The target is the mRNA interferase RelE/StbE from Pasteurellaceae.

Target sequence: MTYSLVLSSTFTKMFKRIDIRQGERILAFLLDNIDGCEDPRAHGKQLKGELRDKWSYRIGDYRVLASIDDGVVTVTATEVDHRKQVYKRR

Starting nanobody, numbered sequentially along the chain: QVQLQESGGGLVQAGGSLRLSCAASGSISRKIIFGWYRQAPGKQRELVAVIARSLTNYADSVKGRFTISRDNAKNTVYLQMDSLRPEDTAVYYCNAIVLGRYAEYYWGQGTQVTVSS

A model of the two together, with the target as the first chain:
Amino acid sequence: MTYSLVLSSTFTKMFKRIDIRQGERILAFLLDNIDGCEDPRAHGKQLKGELRDKWSYRIGDYRVLASIDDGVVTVTATEVDHRKQVYKRR
Amino acid sequence: QVQLQESGGGLVQAGGSLRLSCAASGSISRKIIFGWYRQAPGKQRELVAVIARSLTNYADSVKGRFTISRDNAKNTVYLQMDSLRPEDTAVYYCNAIVLGRYAEYYWGQGTQVTVSS
Repeated sequence: MTYSLVLSSTFTKMFKRIDIRQGERILAFLLDNIDGCEDPRAHGKQLKGELRDKWSYRIGDYRVLASIDDGVVTVTATEVDHRKQVYKRR
Repeated sequence: QVQLQESGGGLVQAGGSLRLSCAASGSISRKIIFGWYRQAPGKQRELVAVIARSLTNYADSVKGRFTISRDNAKNTVYLQMDSLRPEDTAVYYCNAIVLGRYAEYYWGQGTQVTVSS
């Protein structure tokens, strides 16, 4: 069973603001490791607290937040941003 | 293997427009990231636009002026360049990154874009 990658409109808008070299690395990660993968959870970490239904993937100084839906076998990338110091403390 | 053939370069006055094309052929059913790079004399080659799936991104120096697009039926990637400036003068290269066990990089021959004042 392999998961399909879906990109939300929010992710797409945020992605356009990222430096192009880092954006290329993020694209390569998502396409190579997440789209078509058998275990999307192996590549990331579950977030805590109010975001516990989300998973996080780290690419350099950036992270991608995603929802994993096992029922429709889909990983939806919902956000991407520069890693913030406050998230590391939580 | 992927072969890339560029066209559309030339001489244009500042403020003008050009549309570059990159025809891709070969084994393109794999996961691929397409991009446009440019290299001005005495400068390092720089990535100016990238496209994969529905996502696009641009170097800050060209945002709002350049648009990358792909026609899947023709396997052709385009770079629409508007509001051209003399500093856009460079050789423009089409690039493809084929993802898999190892990333494979493919390049076109380059096309010269010269923007005169």

All structures and changes in binding described here come from computation, not from measurement.

What happens with glycine in place of Tyr102, a binder CDR3 residue that has no lasting contact with the target? Predicted affinity increases, and this variant becomes the reference. Gly102 just brushes target Asp32, while binder Ile33 gains packing against target Leu31 and binder Leu55 loses it against target Leu27. Shedding an idle ring may let the loop settle differently, though the contacts offer no clear explanation.

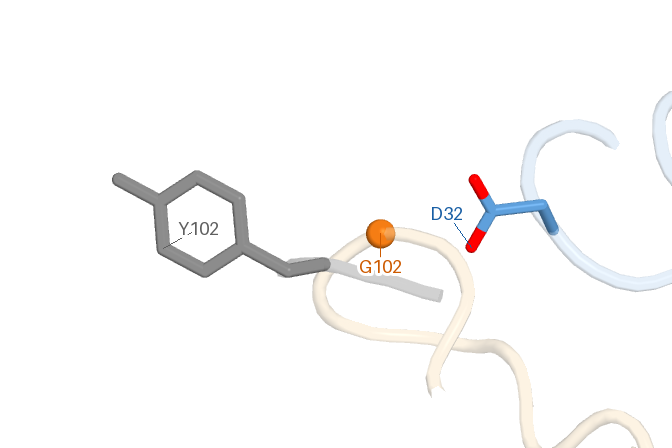
Glycine in place of binder Tyr102 near target Asp32, with the old side chain gray, the new one orange and target residues blue. Only one of the repeated predictions is pictured each time, with dashes for its possible hydrogen bonds; the text follows the consensus of the predictions, so the two can differ.

How does the binder respond to valine in place of Ile32, valine in place of Leu55, isoleucine in place of Leu99 and arginine in place of Tyr105? In CDR1, Ile32 grazes target Leu31. In CDR2, Leu55 lies against target Leu7, Phe11, Thr12 and Phe15. In CDR3, Leu99 covers target Ala28, Leu31 and Asp32, and Tyr105 has no steady partner.

The set is predicted to be beneficial and becomes the reference. Arg105 forms a salt bridge with target Glu24, Val55 keeps the leucine's partners and adds target Leu27, Ile99 gives up target Ala28, and Val32 changes little. The new charge pair is a plausible contributor, but no mutation can be credited separately.

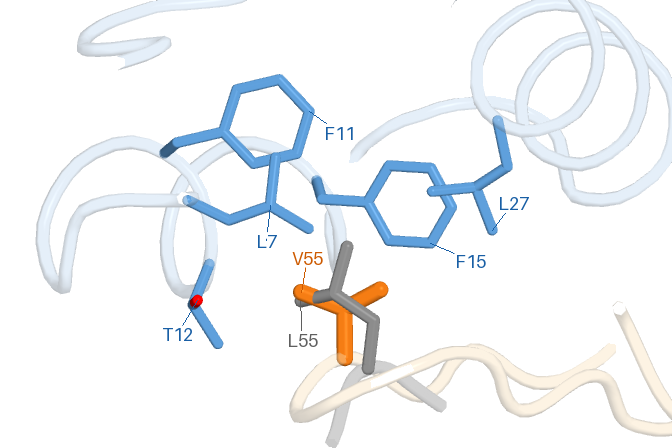
Valine in place of binder Leu55, with target Leu7, Phe11, Thr12, Phe15 and Leu27.

What about aspartate in place of Ser54, leucine in place of Asn57, isoleucine in place of Ala103 and aspartate in place of Glu104? Asn57, in CDR2, hydrogen-bonds to the target backbone at Phe15 and Ile18. Ser54 skims target Thr12, Ala103 skims target Asp32, and Glu104 holds nothing steadily.

The combination is predicted to be neutral, so the reference stays. Leu57 trades the hydrogen bonds for wider packing across target Phe15, Lys16, Ile20 and Gly23. Ile103 rests on target Asp32, and neither new aspartate finds a partner. Added nonpolar contact may offset the lost polar bonds.

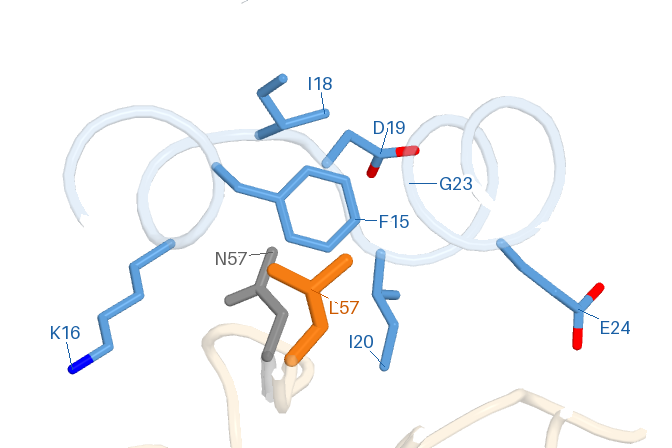
Leucine in place of binder Asn57, with target Phe15, Lys16, Ile18, Ile20 and their neighbours.

Where do we end up with asparagine in place of Lys31, glycine in place of Ile33, glutamine in place of Asn57 and phenylalanine in place of Tyr58? In CDR1, Lys31 bonds to the target backbone at Leu31 and Asp35, and Ile33 sits on target Leu27, Ala28 and Leu31. Asn57 makes its backbone bonds, while Tyr58 grazes target Ile20.

The result is a large predicted loss, and the variant is dropped. Gly33 retains only a faint touch on target Leu31, and Asn31 bonds only to target Asp35. Gln57 still reaches the target backbone and Phe58 behaves like the tyrosine, so suspicion falls on the CDR1 pair, although neither is isolated.

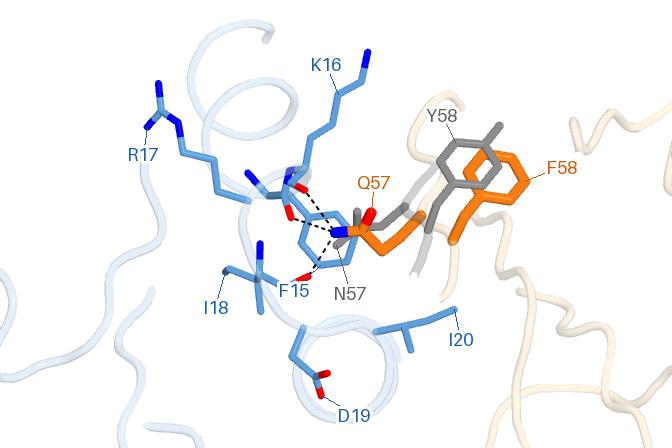
Glutamine in place of binder Asn57 and phenylalanine in place of Tyr58, with the target stretch from Phe15 to Ile20.

What does isoleucine in place of Ala103 do by itself, at a CDR3 position that only just reaches target Asp32? It ranks far worse and is set aside. The complex has no reliable predicted arrangement, so there are no new contacts to read. The same mutation was tolerated alongside others, which suggests that its effect depends on context or that the prediction is fragile here.

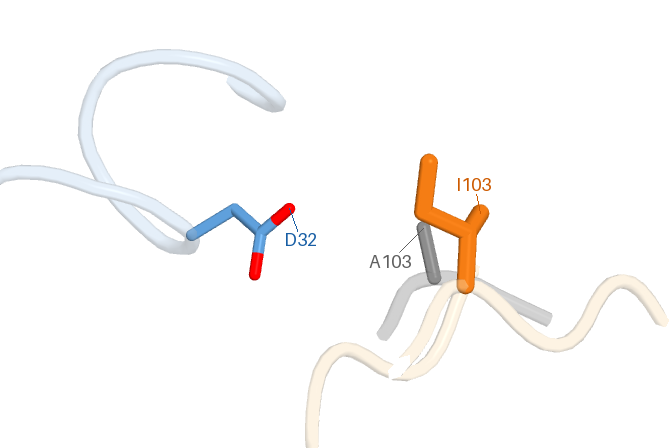
Isoleucine in place of binder Ala103, overlaid on the reference pose near target Asp32.

How does leucine in place of Ile97 fare, given that this CDR3 residue leans on target Glu24? Predicted affinity is essentially unchanged, and the reference keeps isoleucine. Leu97 leans on the same glutamate, while binder Ile33 picks up target Glu24 and binder Ile99 picks up target Ala28. Either isomer seems able to cover this part of the helix.

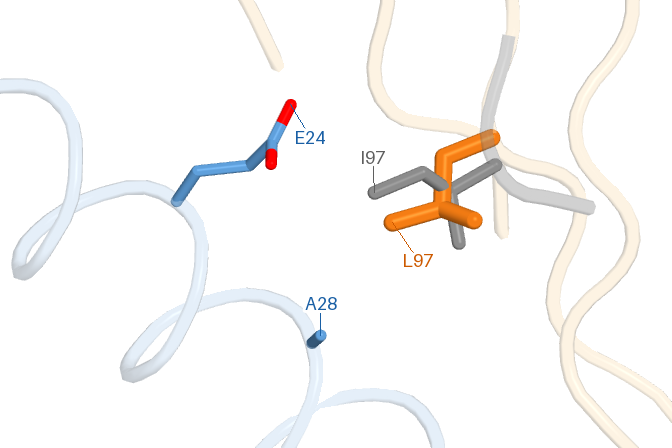
Leucine in place of binder Ile97, with target Glu24 and Ala28.

What would you expect from arginine in place of Ala52, a CDR2 residue in slight contact with target Leu27? The mutation is predicted to be severely damaging and is not kept. No trustworthy binding arrangement emerges. The nearby target surface is rich in leucines, so the likely problem is a long, charged side chain entering a greasy site with nothing to balance its charge.

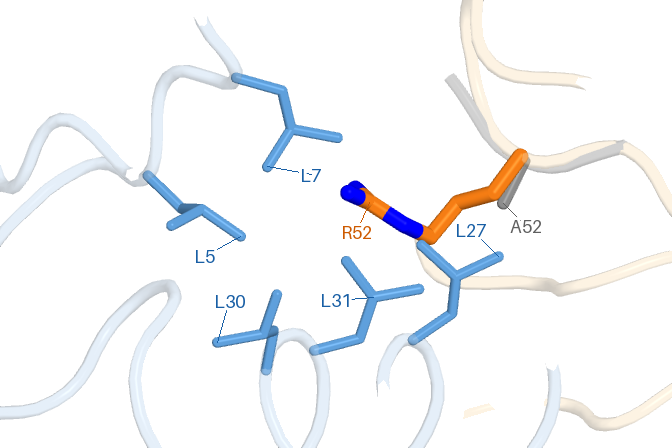
Arginine in place of binder Ala52, overlaid on the reference pose with target Leu5, Leu7, Leu27, Leu30 and Leu31.

What follows from valine in place of Thr56, whose side chain in CDR2 hydrogen-bonds to target Lys16? The mutation is predicted to be tolerated, with no gain to carry forward. Valine has much the same shape but lacks the hydroxyl, and it merely brushes target Phe15 and Lys16. The bond is probably worth little, as is common when water can replace a polar partner.

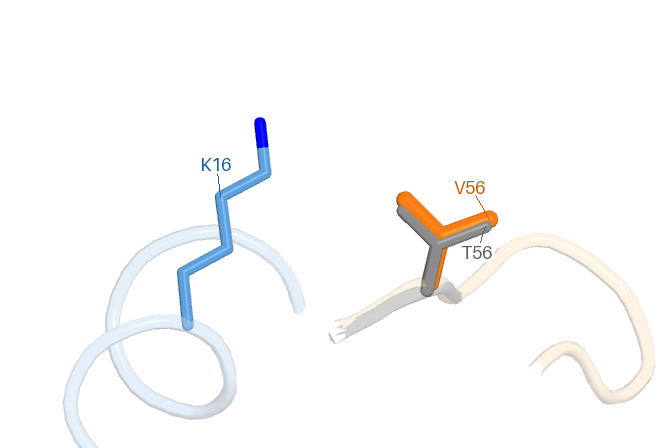
Valine in place of binder Thr56, beside target Lys16.

And tyrosine in place of Lys31, the CDR1 residue that bonds to the target backbone at Leu31 and Asp35? Predicted affinity decreases sharply, so lysine stays. Tyr31 makes no lasting contact at all. A flexible side chain with a positive tip can reach backbone carbonyls where a helix gives way to a loop, and a stiff, neutral ring apparently cannot do that job. This single mutation shows that the position matters in its own right.

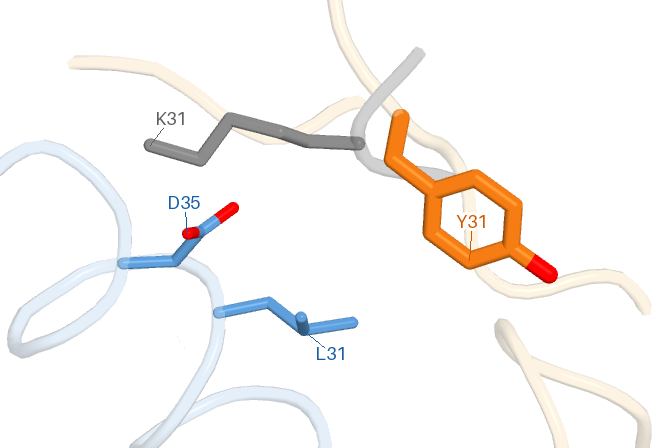
Tyrosine in place of binder Lys31, with target Leu31 and Asp35.

What comes of lysine in place of Tyr58 together with lysine in place of Arg105? Tyr58 has only a light touch on target Ile20, and Arg105 pairs with target Glu24. The variant ranks much worse and is discarded. Lys58 keeps the light touch, but Lys105 forms no stable salt bridge despite its charge. Arginine's longer reach and broader bonding group may be needed, though the mutation at 58 could share the blame.

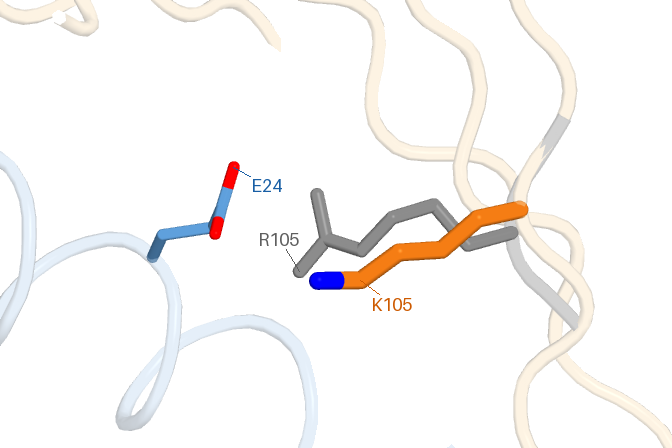
Lysine in place of binder Arg105, with target Glu24.

How do valine in place of Ala52, glutamate in place of Ser54, alanine in place of Val55 and isoleucine in place of Ala103 play out together? Val55 fits against target Leu7, Phe11, Thr12, Phe15 and Leu27. Ala52, Ser54 and Ala103 lightly touch target Leu27, Thr12 and Asp32, respectively.

The outcome is a predicted loss, and the reference stands. Ala55 holds on to target Phe15 alone. Val52 now packs against target Leu27, while Glu54 and Ile103 make only glancing contacts. Underfilling the hydrophobic patch at 55 is a likely cost, but Ile103 has already done harm alone, so the cause remains uncertain.

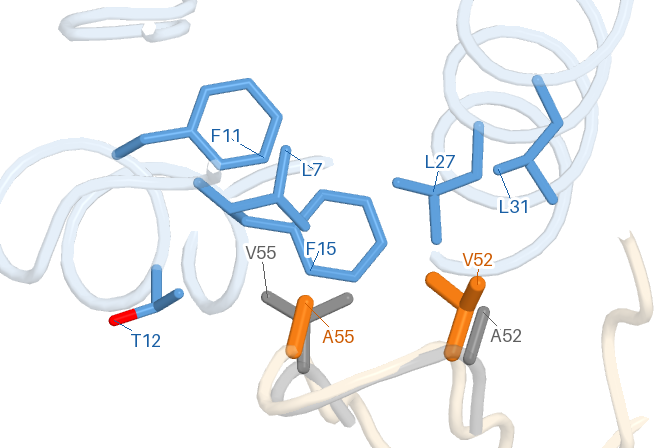
Alanine in place of binder Val55 and valine in place of Ala52, with target Leu7, Phe11, Thr12, Phe15, Leu27 and Leu31.

What do you make of leucine in place of Ala52 with arginine in place of Gly100? Ala52 hardly reaches target Leu27, and Gly100, in CDR3, has no steady contact. The pair is predicted to be advantageous and becomes the reference. Leu52 nestles against target Leu7, Leu27 and Leu31, while binder Val55 lets go of Leu27 and the backbone of binder Thr56 bonds to target Lys16.

Arg100 finds no partner, so the leucine is the likelier source of the gain, though it is not tested alone. Compared with arginine at 52, it suggests that the site has room for a larger side chain provided it is nonpolar.

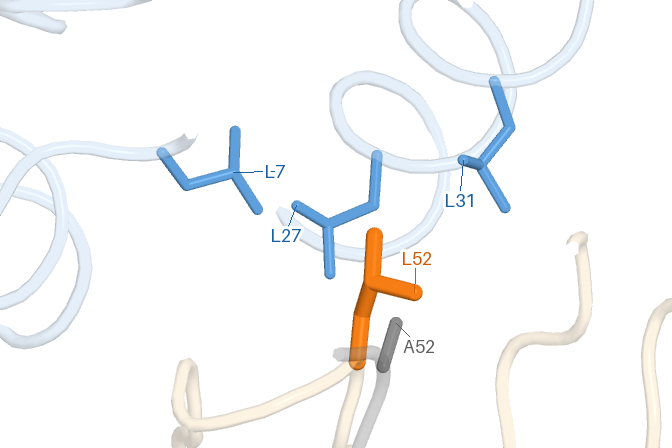
Leucine in place of binder Ala52, with target Leu7, Leu27 and Leu31.

What is the effect of methionine in place of Arg53 and glutamine in place of Ile97? Arg53, in CDR2, bonds to the backbone of target Leu5 and pairs with target Asp35, while Ile97 rests on target Glu24. Predicted affinity decreases, and neither mutation is kept. Met53 packs against target Leu7, and Gln97 only skims target Glu24 and Ala28. Binder Lys31 takes over the arginine's partners but abandons its own backbone bonds. One cation probably cannot do the work of two, and looser packing at 97 may add to the cost.

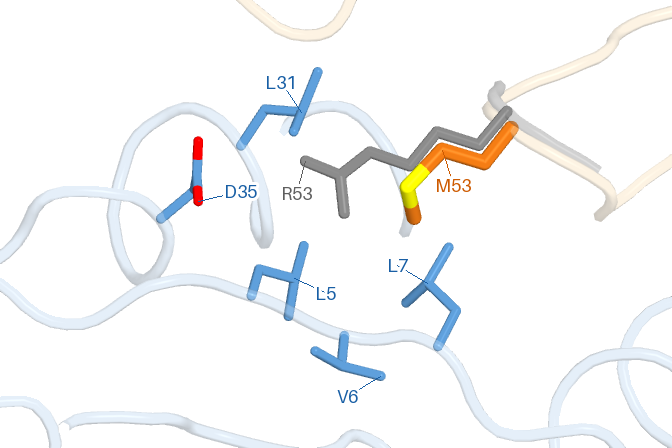
Methionine in place of binder Arg53, with target Leu5, Val6, Leu7, Leu31 and Asp35.

What happens in CDR3 with arginine in place of Gly102 and isoleucine in place of Arg105? Gly102 grazes target Asp32, and Arg105 makes the salt bridge to target Glu24. This variant ranks worse, leaving the reference as it is. Neither new side chain engages the target steadily. Losing the salt bridge may explain the result, as may restoring bulk at 102, where removing tyrosine was predicted to help.

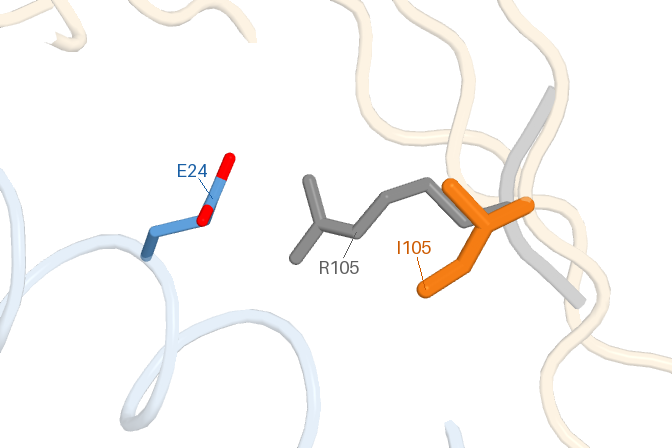
Isoleucine in place of binder Arg105, with target Glu24.

How does CDR2 respond to tyrosine in place of Val50 and tryptophan in place of Asn57? Val50 packs against target Ile20, and Asn57 bonds to the target backbone at Phe15 and Ile18. The pair is predicted to be strongly deleterious and is dropped. Tyr50 scarcely meets target Ile20, and Trp57 lies on target Lys16 without the backbone bonds. Binder framework residues Tyr37 and Leu47 lose target Glu24, and binder Lys63 comes close to the like-charged target Lys16. The rings seem to push the binder out of position.

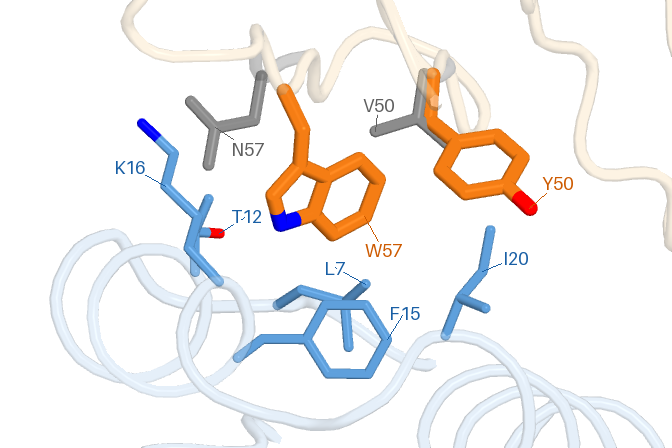
Tryptophan in place of binder Asn57 and tyrosine in place of Val50, with the earlier binder overlaid on the new pose near target Phe15, Lys16 and Ile20.

What about threonine in place of Arg30, asparagine in place of Arg100, isoleucine in place of Ala103 and asparagine in place of Glu104? Arg30, in CDR1, pairs with target Asp35, while the CDR3 residues have no steady partners. The variant ranks about level with the reference and does not replace it. The salt bridge disappears, Ile103 rests on target Asp32, and both asparagines stay unengaged. Arg30 and Arg100 appear dispensable, at least in this combination.

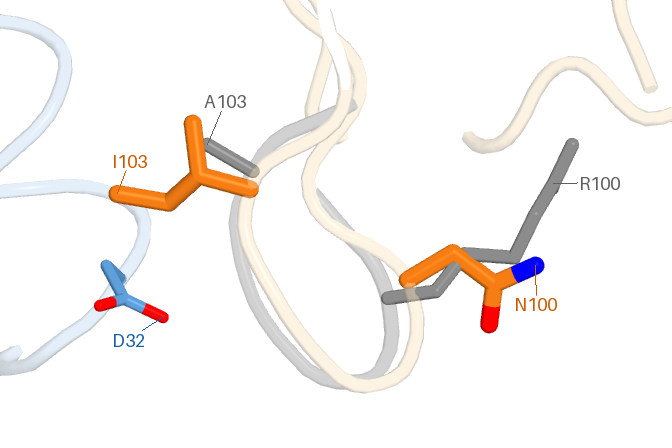
Isoleucine in place of binder Ala103 and asparagine in place of Arg100, near target Asp32.

The best design overall is therefore the reference carrying Val32, Leu52, Val55, Ile99, Arg100, Gly102 and Arg105. It ranks far better than the starting nanobody, and its interface is predicted with confidence.

Final sequence: QVQLQESGGGLVQAGGSLRLSCAASGSISRKVIFGWYRQAPGKQRELVAVILRSVTNYADSVKGRFTISRDNAKNTVYLQMDSLRPEDTAVYYCNAIVIRRGAERYWGQGTQVTVSS

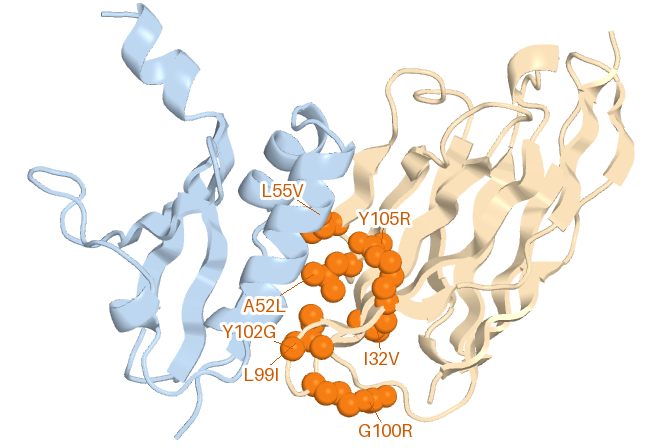
The final complex, with the target pale blue, the binder pale orange and side chains that differ from the start shown as orange spheres.

So what does this target want from a binder? The predictions favor aliphatic side chains over its hydrophobic face. Binder Leu52 meets target Leu7, Leu27 and Leu31, binder Val55 covers target Leu7, Phe11, Thr12 and Phe15, and binder Ile33, Ile97 and Ile99 line the helix from target Glu24 to Asp32. Binder Leu47 and Val50 cover target Ile20.

Around that core, they favor well-placed polar groups: binder Lys31 on the target backbone at Leu31 and Asp35, binder Arg53 at target Leu5 and Asp35, and binder Arg105 at target Glu24. Binder Asn57 bonds to the target backbone, though leucine is tolerated there in one combination, and glycine is preferred at binder position 102.

The clearest things to avoid in the binder are arginine at 52 and tyrosine at 31, and isoleucine at 103 is a risk. With less certainty, since these mutations come in groups, the predictions also argue against shrinking 33 or 55, replacing the arginines at 53 or 105, and placing large rings at 50 and 57.